# Designing a nanobody against Streptomyces hemopexin

The target is hemopexin from Streptomyces, possibly a single domain of it: MTTQDFTHDIDTILCVGNGYWIFKGDKCLKTNMAGDKLMVDEIDITASGAWPALAGTRFARDLDGIAFSNESGYYWFLKAGSCIATSGDGNQIVSSERKIAGGGGWPALDR

The starting nanobody, numbered sequentially rather than by an antibody scheme: QVQLQESGGGLVQAGGSLRLSCAASGTPLSIRDVGWYRQAPGKEREFVATIYFAGGTDYADSVKGRFTISRDNAKNTVYLQMNSLKPEDTAVYYCAVSSVKTGEILYWGQGTQVTVSS

Co-folded model of the target and the binder:
Amino acid sequence: MTTQDFTHDIDTILCVGNGYWIFKGDKCLKTNMAGDKLMVDEIDITASGAWPALAGTRFARDLDGIAFSNESGYYWFLKAGSCIATSGDGNQIVSSERKIAGGGGWPALDR
Amino acid sequence: QVQLQESGGGLVQAGGSLRLSCAASGTPLSIRDVGWYRQAPGKEREFVATIYFAGGTDYADSVKGRFTISRDNAKNTVYLQMNSLKPEDTAVYYCAVSSVKTGEILYWGQGTQVTVSS
Repeated sequence: MTTQDFTHDIDTILCVGNGYWIFKGDKCLKTNMAGDKLMVDEIDITASGAWPALAGTRFARDLDGIAFSNESGYYWFLKAGSCIATSGDGNQIVSSERKIAGGGGWPALDR
Repeated sequence: QVQLQESGGGLVQAGGSLRLSCAASGTPLSIRDVGWYRQAPGKEREFVATIYFAGGTDYADSVKGRFTISRDNAKNTVYLQMNSLKPEDTAVYYCAVSSVKTGEILYWGQGTQVTVSS
């Protein structure tokens, strides 16, 4: 059983649908929109029901950012200068790891 | 293909109890949020209770303290224990499976009738 202190040094946060996902280390949790109730208690980022497709990648912990694309339904994960994407159910990699700049990850940032 | 089947509805006198079941096939409920909703004749479908993927629960104010939602992952089934039933609890009760990540309802059951006589 592993616990993180989510009261400081949170890695990243994502507002999606009906709540907030909060990430720290290899763990995440979900709160409601009011922030006063846990909808998902602390679990591994790669746990079944979360994002198991990230298992074995460096994106399974210490994320710099996360976004959800309403257009594709994909989750995008950022770490260092790289990104990766999963399907909406978190079970499949839909874009393999690539550089954010110069590798097709986020072309507007290429300059 | 995902199917949700409610059961356990029926006729009961006010003050009585019923236990509803929602059995799922085609998706493991252990990785889903599952909720109960109800719709009385002439009214909009309303939220009753939810059990979240990781075990937390939430209830509509009108049922707090009387209804209890629970999950049996081995049977892939969610239950709604309804105690101290009132005539205003009369409705068709639906289970619904939601995305843990977004809260979007993905699947609805067919419904089971609960009738509470005075």

All the structures and outcomes described here are computed predictions, and none has been measured.

1. What happens when V100S trades a branched, nonpolar side chain in the binder's CDR3 loop for a small polar one? Predicted binding is stronger, and this variant becomes the current lead. Val100 rested against the target's Trp21 and made a backbone hydrogen bond to its Lys30. Serine gives up the packing but keeps the bond, while over in CDR2 the binder's Ala54 gains a backbone hydrogen bond with target Asp41. The smaller residue may let the loops settle differently.

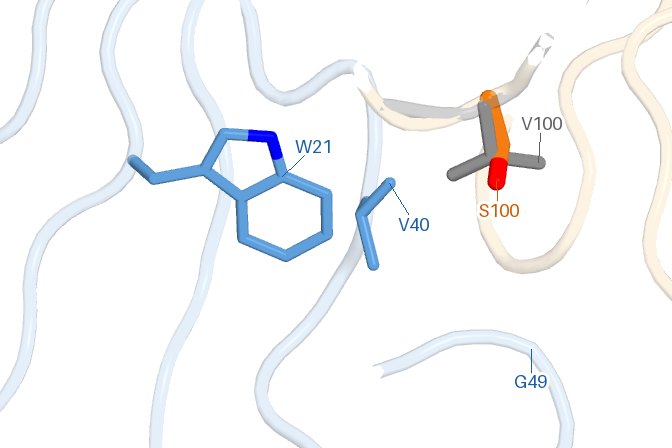
V100S is shown near target Trp21, Val40 and Gly49, with the old side chain in gray, the new one in orange and the target's residues in blue. Only one of the repeated predictions is pictured each time, with dashes for its possible hydrogen bonds; a bond that most other predictions lack is treated as absent in the text.

2. How does the binder respond to a tryptophan in each of CDR2 and CDR3, G56W/S100W? The calculation strongly disfavors it. Binder Gly56 only grazed target Leu38, and Ser100 bonded through its backbone to target Lys30. With both replaced, the nanobody can no longer be placed reliably, so there are no new contacts to read. One or both rings may be too large for the available space.

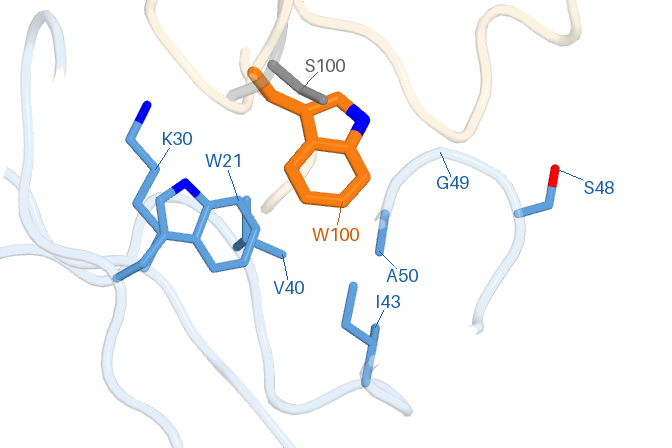
S100W is shown with target residues including Trp21, Lys30 and Gly49.

3. What about K101L/G103H, which removes a positive charge from CDR3 and adds a ring two residues along? This variant falls far behind in the prediction. In the current lead, the backbone of Lys101 hydrogen-bonds to target Trp21 and Lys30. Its side chain lies against target Trp21, Ala50, Trp51 and Tyr75, and bonds to the backbone of Gly49, Ala50 and Asp89. Leucine has no polar tip for those bonds, which may explain why no dependable complex emerges. Binder Gly103, which only brushed target Asn18 and Lys30, changes too and could share the blame.

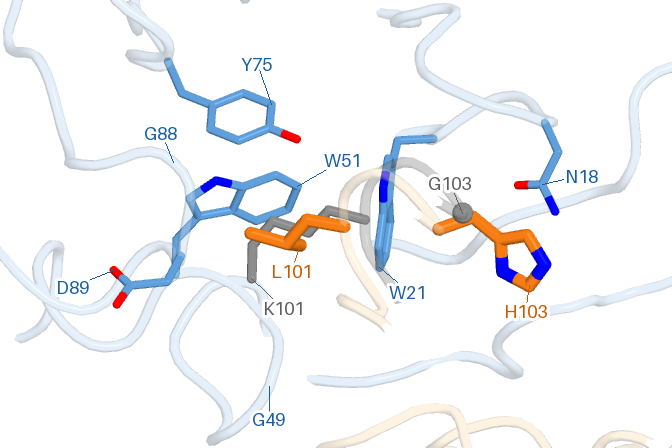
K101L/G103H is shown with target residues including Asn18, Trp21, Trp51 and Tyr75.

4. Does it matter if T102N exchanges one small polar CDR3 residue for another? Predicted binding is essentially unchanged, and the current lead keeps threonine. Thr102 shared a backbone-to-backbone hydrogen bond with target Asn18, whereas asparagine makes only glancing contact with target Val16, Gly17, Asn18 and Lys30. That bond appears dispensable, or else the light contacts make up for it.

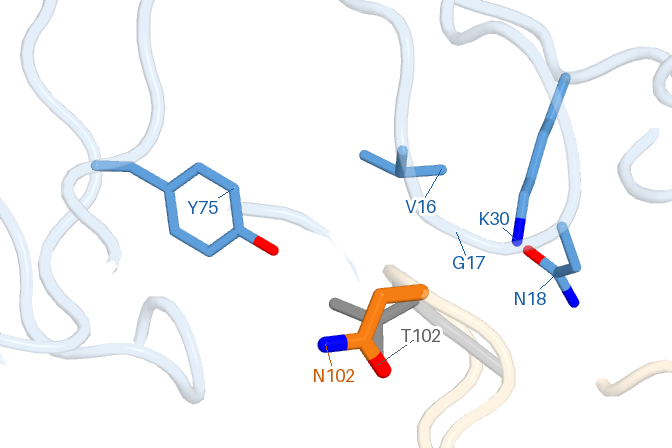
T102N is shown beside target Val16, Gly17, Asn18, Lys30 and Tyr75.

5. What follows when A54Y/G103L enlarges two of the binder's smallest loop residues? The modelled interaction gets much weaker, with no trustworthy bound arrangement. Ala54 in CDR2 sat against target Val40 and paired its backbone with Asp41, a close approach that tyrosine might obstruct. Gly103 in CDR3 had little contact, but glycine allows backbone bends that other residues resist. Either mutation could be responsible.

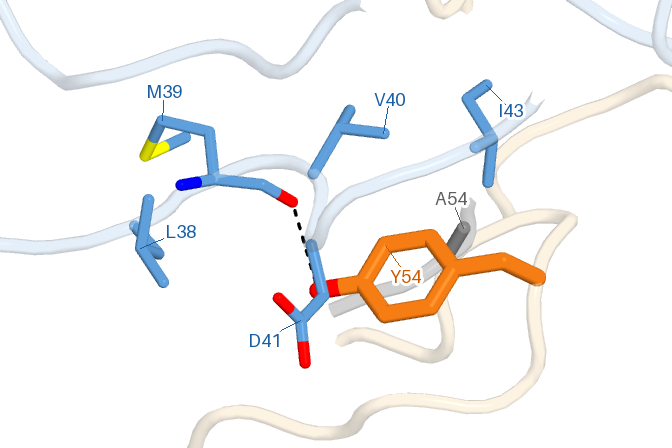
A54Y is shown alongside target Leu38, Met39, Val40, Asp41 and Ile43.

6. What does a proline in CDR3, K101P, do on its own? Predicted binding is far weaker. The model finds no convincing placement, and here a single mutation accounts for the loss. Proline lacks both a backbone NH and the long, amine-tipped side chain with which Lys101 reached target Gly49, Ala50 and Asp89. It also restricts the loop's shape, so lost bonds and altered geometry are both plausible causes.

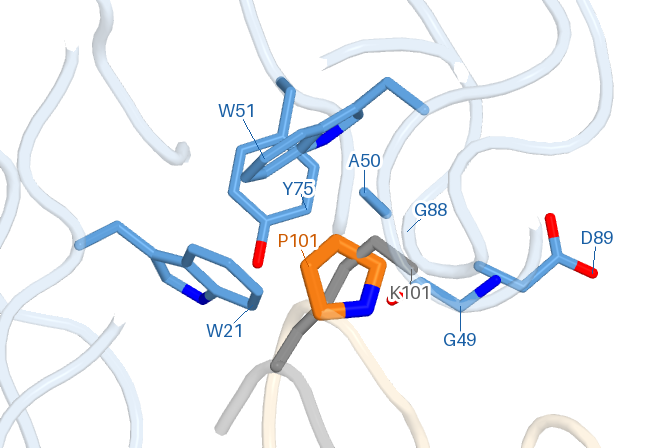
K101P is shown with target residues including Trp21, Gly49, Ala50 and Asp89.

7. How does K101A/T102Q fare, shortening one CDR3 side chain and lengthening its neighbor? It is heavily disfavored by the calculation. No reliable complex is left in which to trace the former contacts of Lys101, or the bond from Thr102 to target Asn18. Alanine is unlikely to crowd anything, which suggests that simply removing the lysine side chain is costly, although the effect of glutamine cannot be separated out.

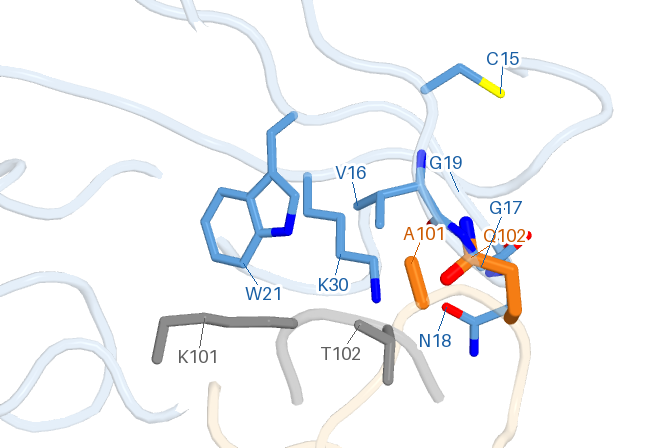
K101A/T102Q is laid onto the earlier design's pose, near target residues including Val16, Asn18, Trp21 and Lys30.

8. And if a glycine in CDR2 accompanies the proline in CDR3, as A54G/K101P? The pair comes out far behind in the prediction, and its position on the target is uncertain. Glycine removes the methyl group of Ala54, the residue that lay against target Val40. Since K101P alone already causes a large loss, we learn little about binder position 54, except that flexibility there does not rescue the proline.

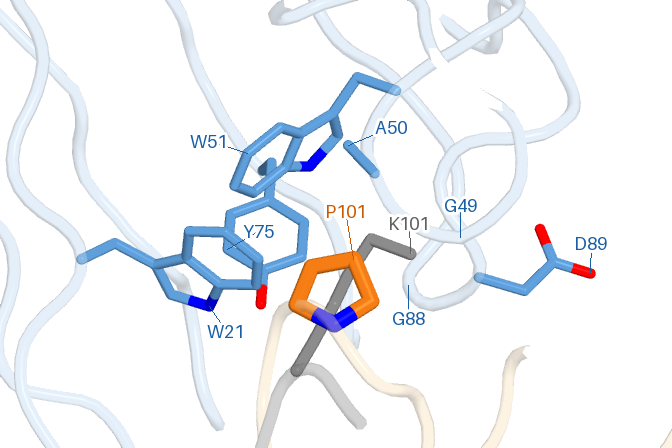
The K101P mutation of this variant is shown with target residues including Trp21, Trp51 and Tyr75.

9. What comes of F53Y/K101F, which adds a hydroxyl in CDR2 and an aromatic ring in CDR3? The modelled interaction becomes much weaker, and no credible binding geometry is found. Binder Phe53 had rested on target Val40, Ile43 and Gly49. Phenylalanine at 101 might seem a natural partner for the target's Trp21, Trp51 and Tyr75, but it cannot reproduce the hydrogen bonds of the lysine amine. That is a likely cause, with the role of Tyr53 unresolved.

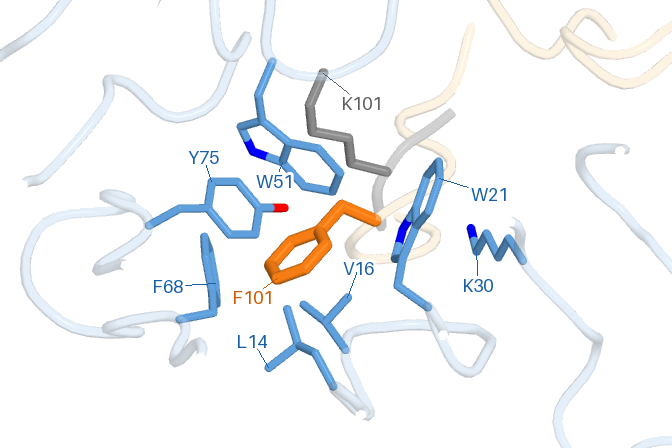
K101F is laid onto the earlier design's pose, among target residues including Trp21, Trp51, Phe68 and Tyr75.

10. How does a neutral hydrogen-bonding side chain behave in CDR3, with K101N alone? Predicted binding is again far weaker, and the model cannot settle on a complex. Asparagine can donate hydrogen bonds, but it is shorter than lysine and uncharged. The site probably needs a chain long enough to pass the target's aromatic rings and deliver a positive group to the backbone oxygens of its Gly49, Ala50 and Asp89.

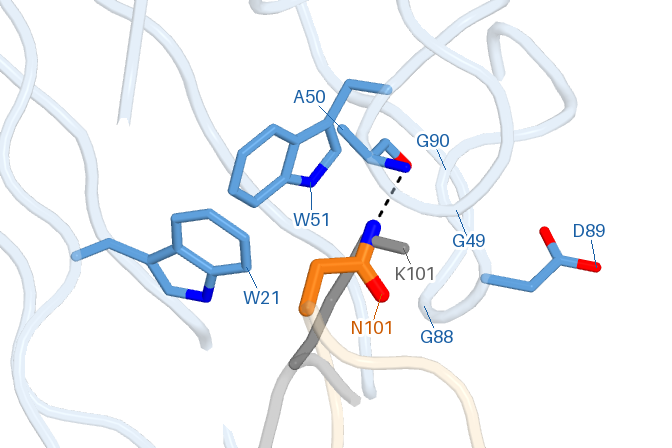
K101N is shown with target residues including Gly49, Ala50, Trp51 and Asp89.

11. What is the effect of taking a proline out of CDR1 with P28T? The prediction puts it about level with the current lead, so the mutation is not carried forward. Neither proline nor threonine makes lasting contact with the target here, and any change in loop flexibility seems to matter little.

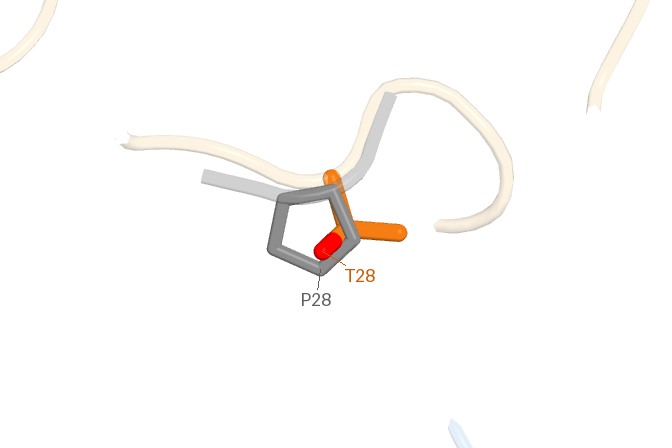
P28T is shown with no target residue close enough to be drawn.

12. Where does F53T/K101T land, with a threonine in both CDR2 and CDR3? It lands far behind in the prediction, without a well-defined bound position. The binder loses the Phe53 ring that covered target Val40, Ile43 and Gly49, along with the reach and charge of Lys101. The other variants at 101 suggest that losing lysine could be enough, so threonine at 53 cannot be judged separately.

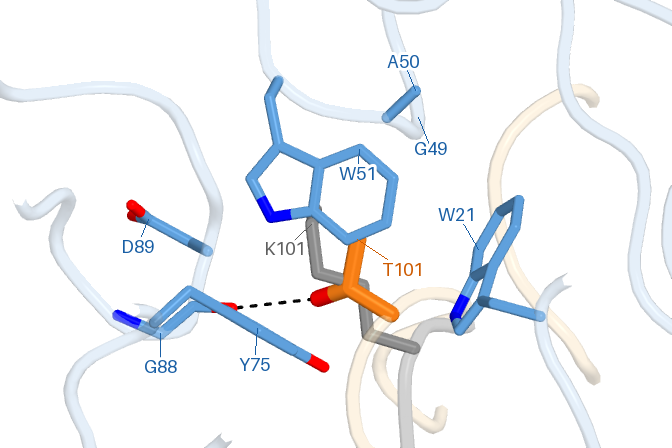
K101T is shown with target residues including Trp21, Trp51, Tyr75 and Asp89.

13. What if I31T/F53I trims one side chain in CDR1 and another in CDR2? The calculation favors this variant, which becomes the current lead. Thr31 lies against target Ser48 and Gly49, as isoleucine did. Ile53 keeps contact with target Val40 and Gly49 but no longer reaches Ile43. Elsewhere, the side chain of binder Ser100 gains a hydrogen bond to the backbone of target Gly49, while binder Ala54 loses its bond with target Asp41. The smaller residues may allow a closer fit around Gly49, though neither can be credited alone.

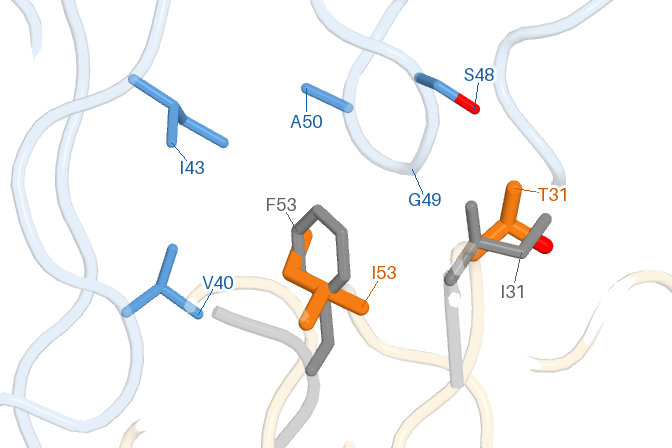
I31T/F53I is shown against target Val40, Ile43, Ser48, Gly49 and Ala50.

14. How does CDR2 respond to Y52H/G56L, a smaller ring at one position and a new side chain at the other? The modelled interaction gets much stronger, and both mutations join the current lead. His52 rests on target Met39 just as tyrosine did. Gly56 had only skimmed that methionine, whereas Leu56 lies across target Leu38, Met39, Val40 and Asp41, and binder Ala54 gives up its contact with Val40. Covering this largely hydrophobic stretch with leucine is the likeliest source of the gain, although histidine may contribute.

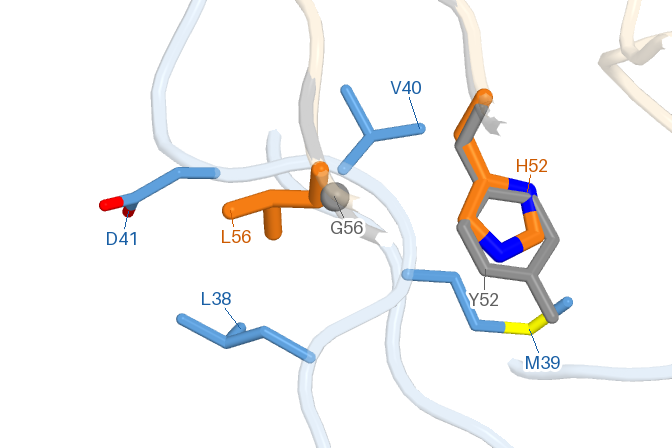
Y52H/G56L is shown along target Leu38, Met39, Val40 and Asp41.

15. What happens when I53F/L56G returns two CDR2 positions to their starting residues? Predicted binding is much weaker than for the current lead. Phe53 reaches target Ile43 again, binder Ala54 recovers its bond with target Asp41, and binder Lys101 gains packing against target Trp21. However, Gly56 makes no lasting contact, and binder Ser100 loses its bond to target Gly49. The leucine patch and that bond seem to be worth more than what is regained, although the two reversions are not tested separately.

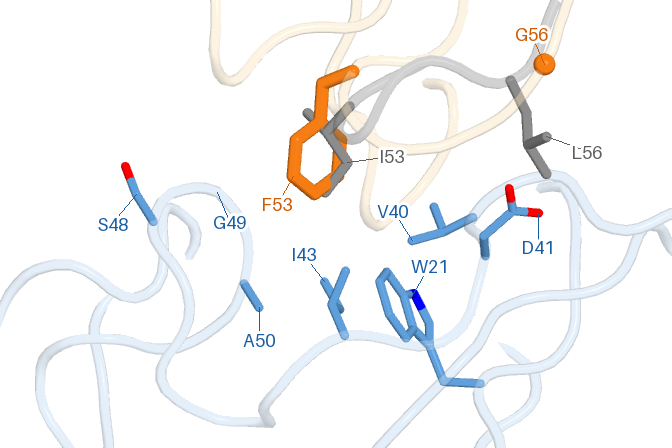
I53F/L56G is shown with target residues including Val40, Asp41, Ile43 and Gly49.

16. What about L56F/D58N, which brings an aromatic ring into CDR2 and removes a negative charge? It is strongly disfavored by the calculation, and the current lead stands. Asp58 formed a salt bridge with target Lys37, which neutral asparagine cannot do, and a flat phenylalanine may fit the target's Leu38 to Asp41 stretch less well than leucine. With no reliable structure for this variant, either explanation or both could hold.

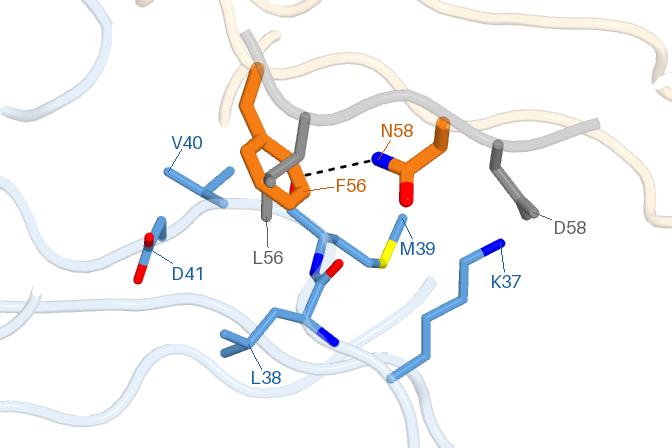
L56F/D58N is shown beside target Lys37, Leu38, Met39, Val40 and Asp41.

The best design overall is variant 14, which carries I31T/Y52H/F53I/G56L/V100S. Its interface is modelled with confidence, and its predicted binding is far stronger than that of the starting nanobody.

Its sequence is: QVQLQESGGGLVQAGGSLRLSCAASGTPLSTRDVGWYRQAPGKEREFVATIHIAGLTDYADSVKGRFTISRDNAKNTVYLQMNSLKPEDTAVYYCAVSSSKTGEILYWGQGTQVTVSS

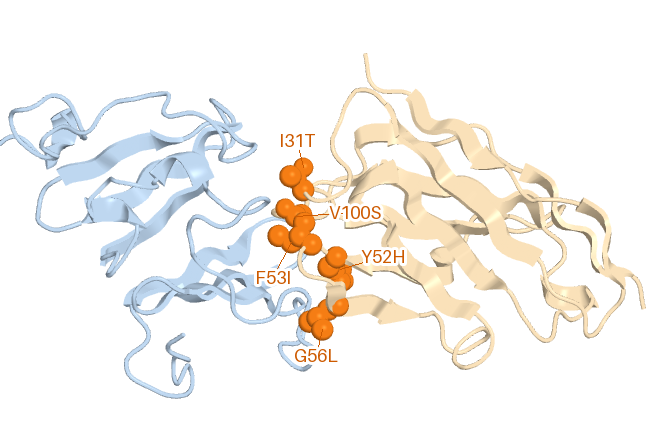
The whole final complex is shown with the target in pale blue, the binder in pale orange and the side chains that differ from the start as orange spheres.

So what does this target want from a binder? Above all, the predictions favor lysine at binder position 101, running past target Trp51 and Tyr75 to bond with the backbone of Gly49, Ala50 and Asp89. Beside it, they prefer serine to valine at 100, and in the best design that small polar side chain also bonds to target Gly49.

In CDR2, the favored combination has branched aliphatic residues at 53 and 56, covering target Val40 and its neighbors, with His52 on target Met39 and an acidic Asp58 paired with target Lys37. Thr31 in CDR1 adds contact with target Gly49. These preferences come from paired mutations, so their individual weights are uncertain. The binder's framework Lys64 also sits near the like charge of target Lys37, a possible repulsion that no variant tests.

The predictions argue most clearly against replacing Lys101. Less certainly, they discourage aromatic residues at binder positions 54, 56 and 100, bulky replacements for Gly103, and loss of the charge at 58.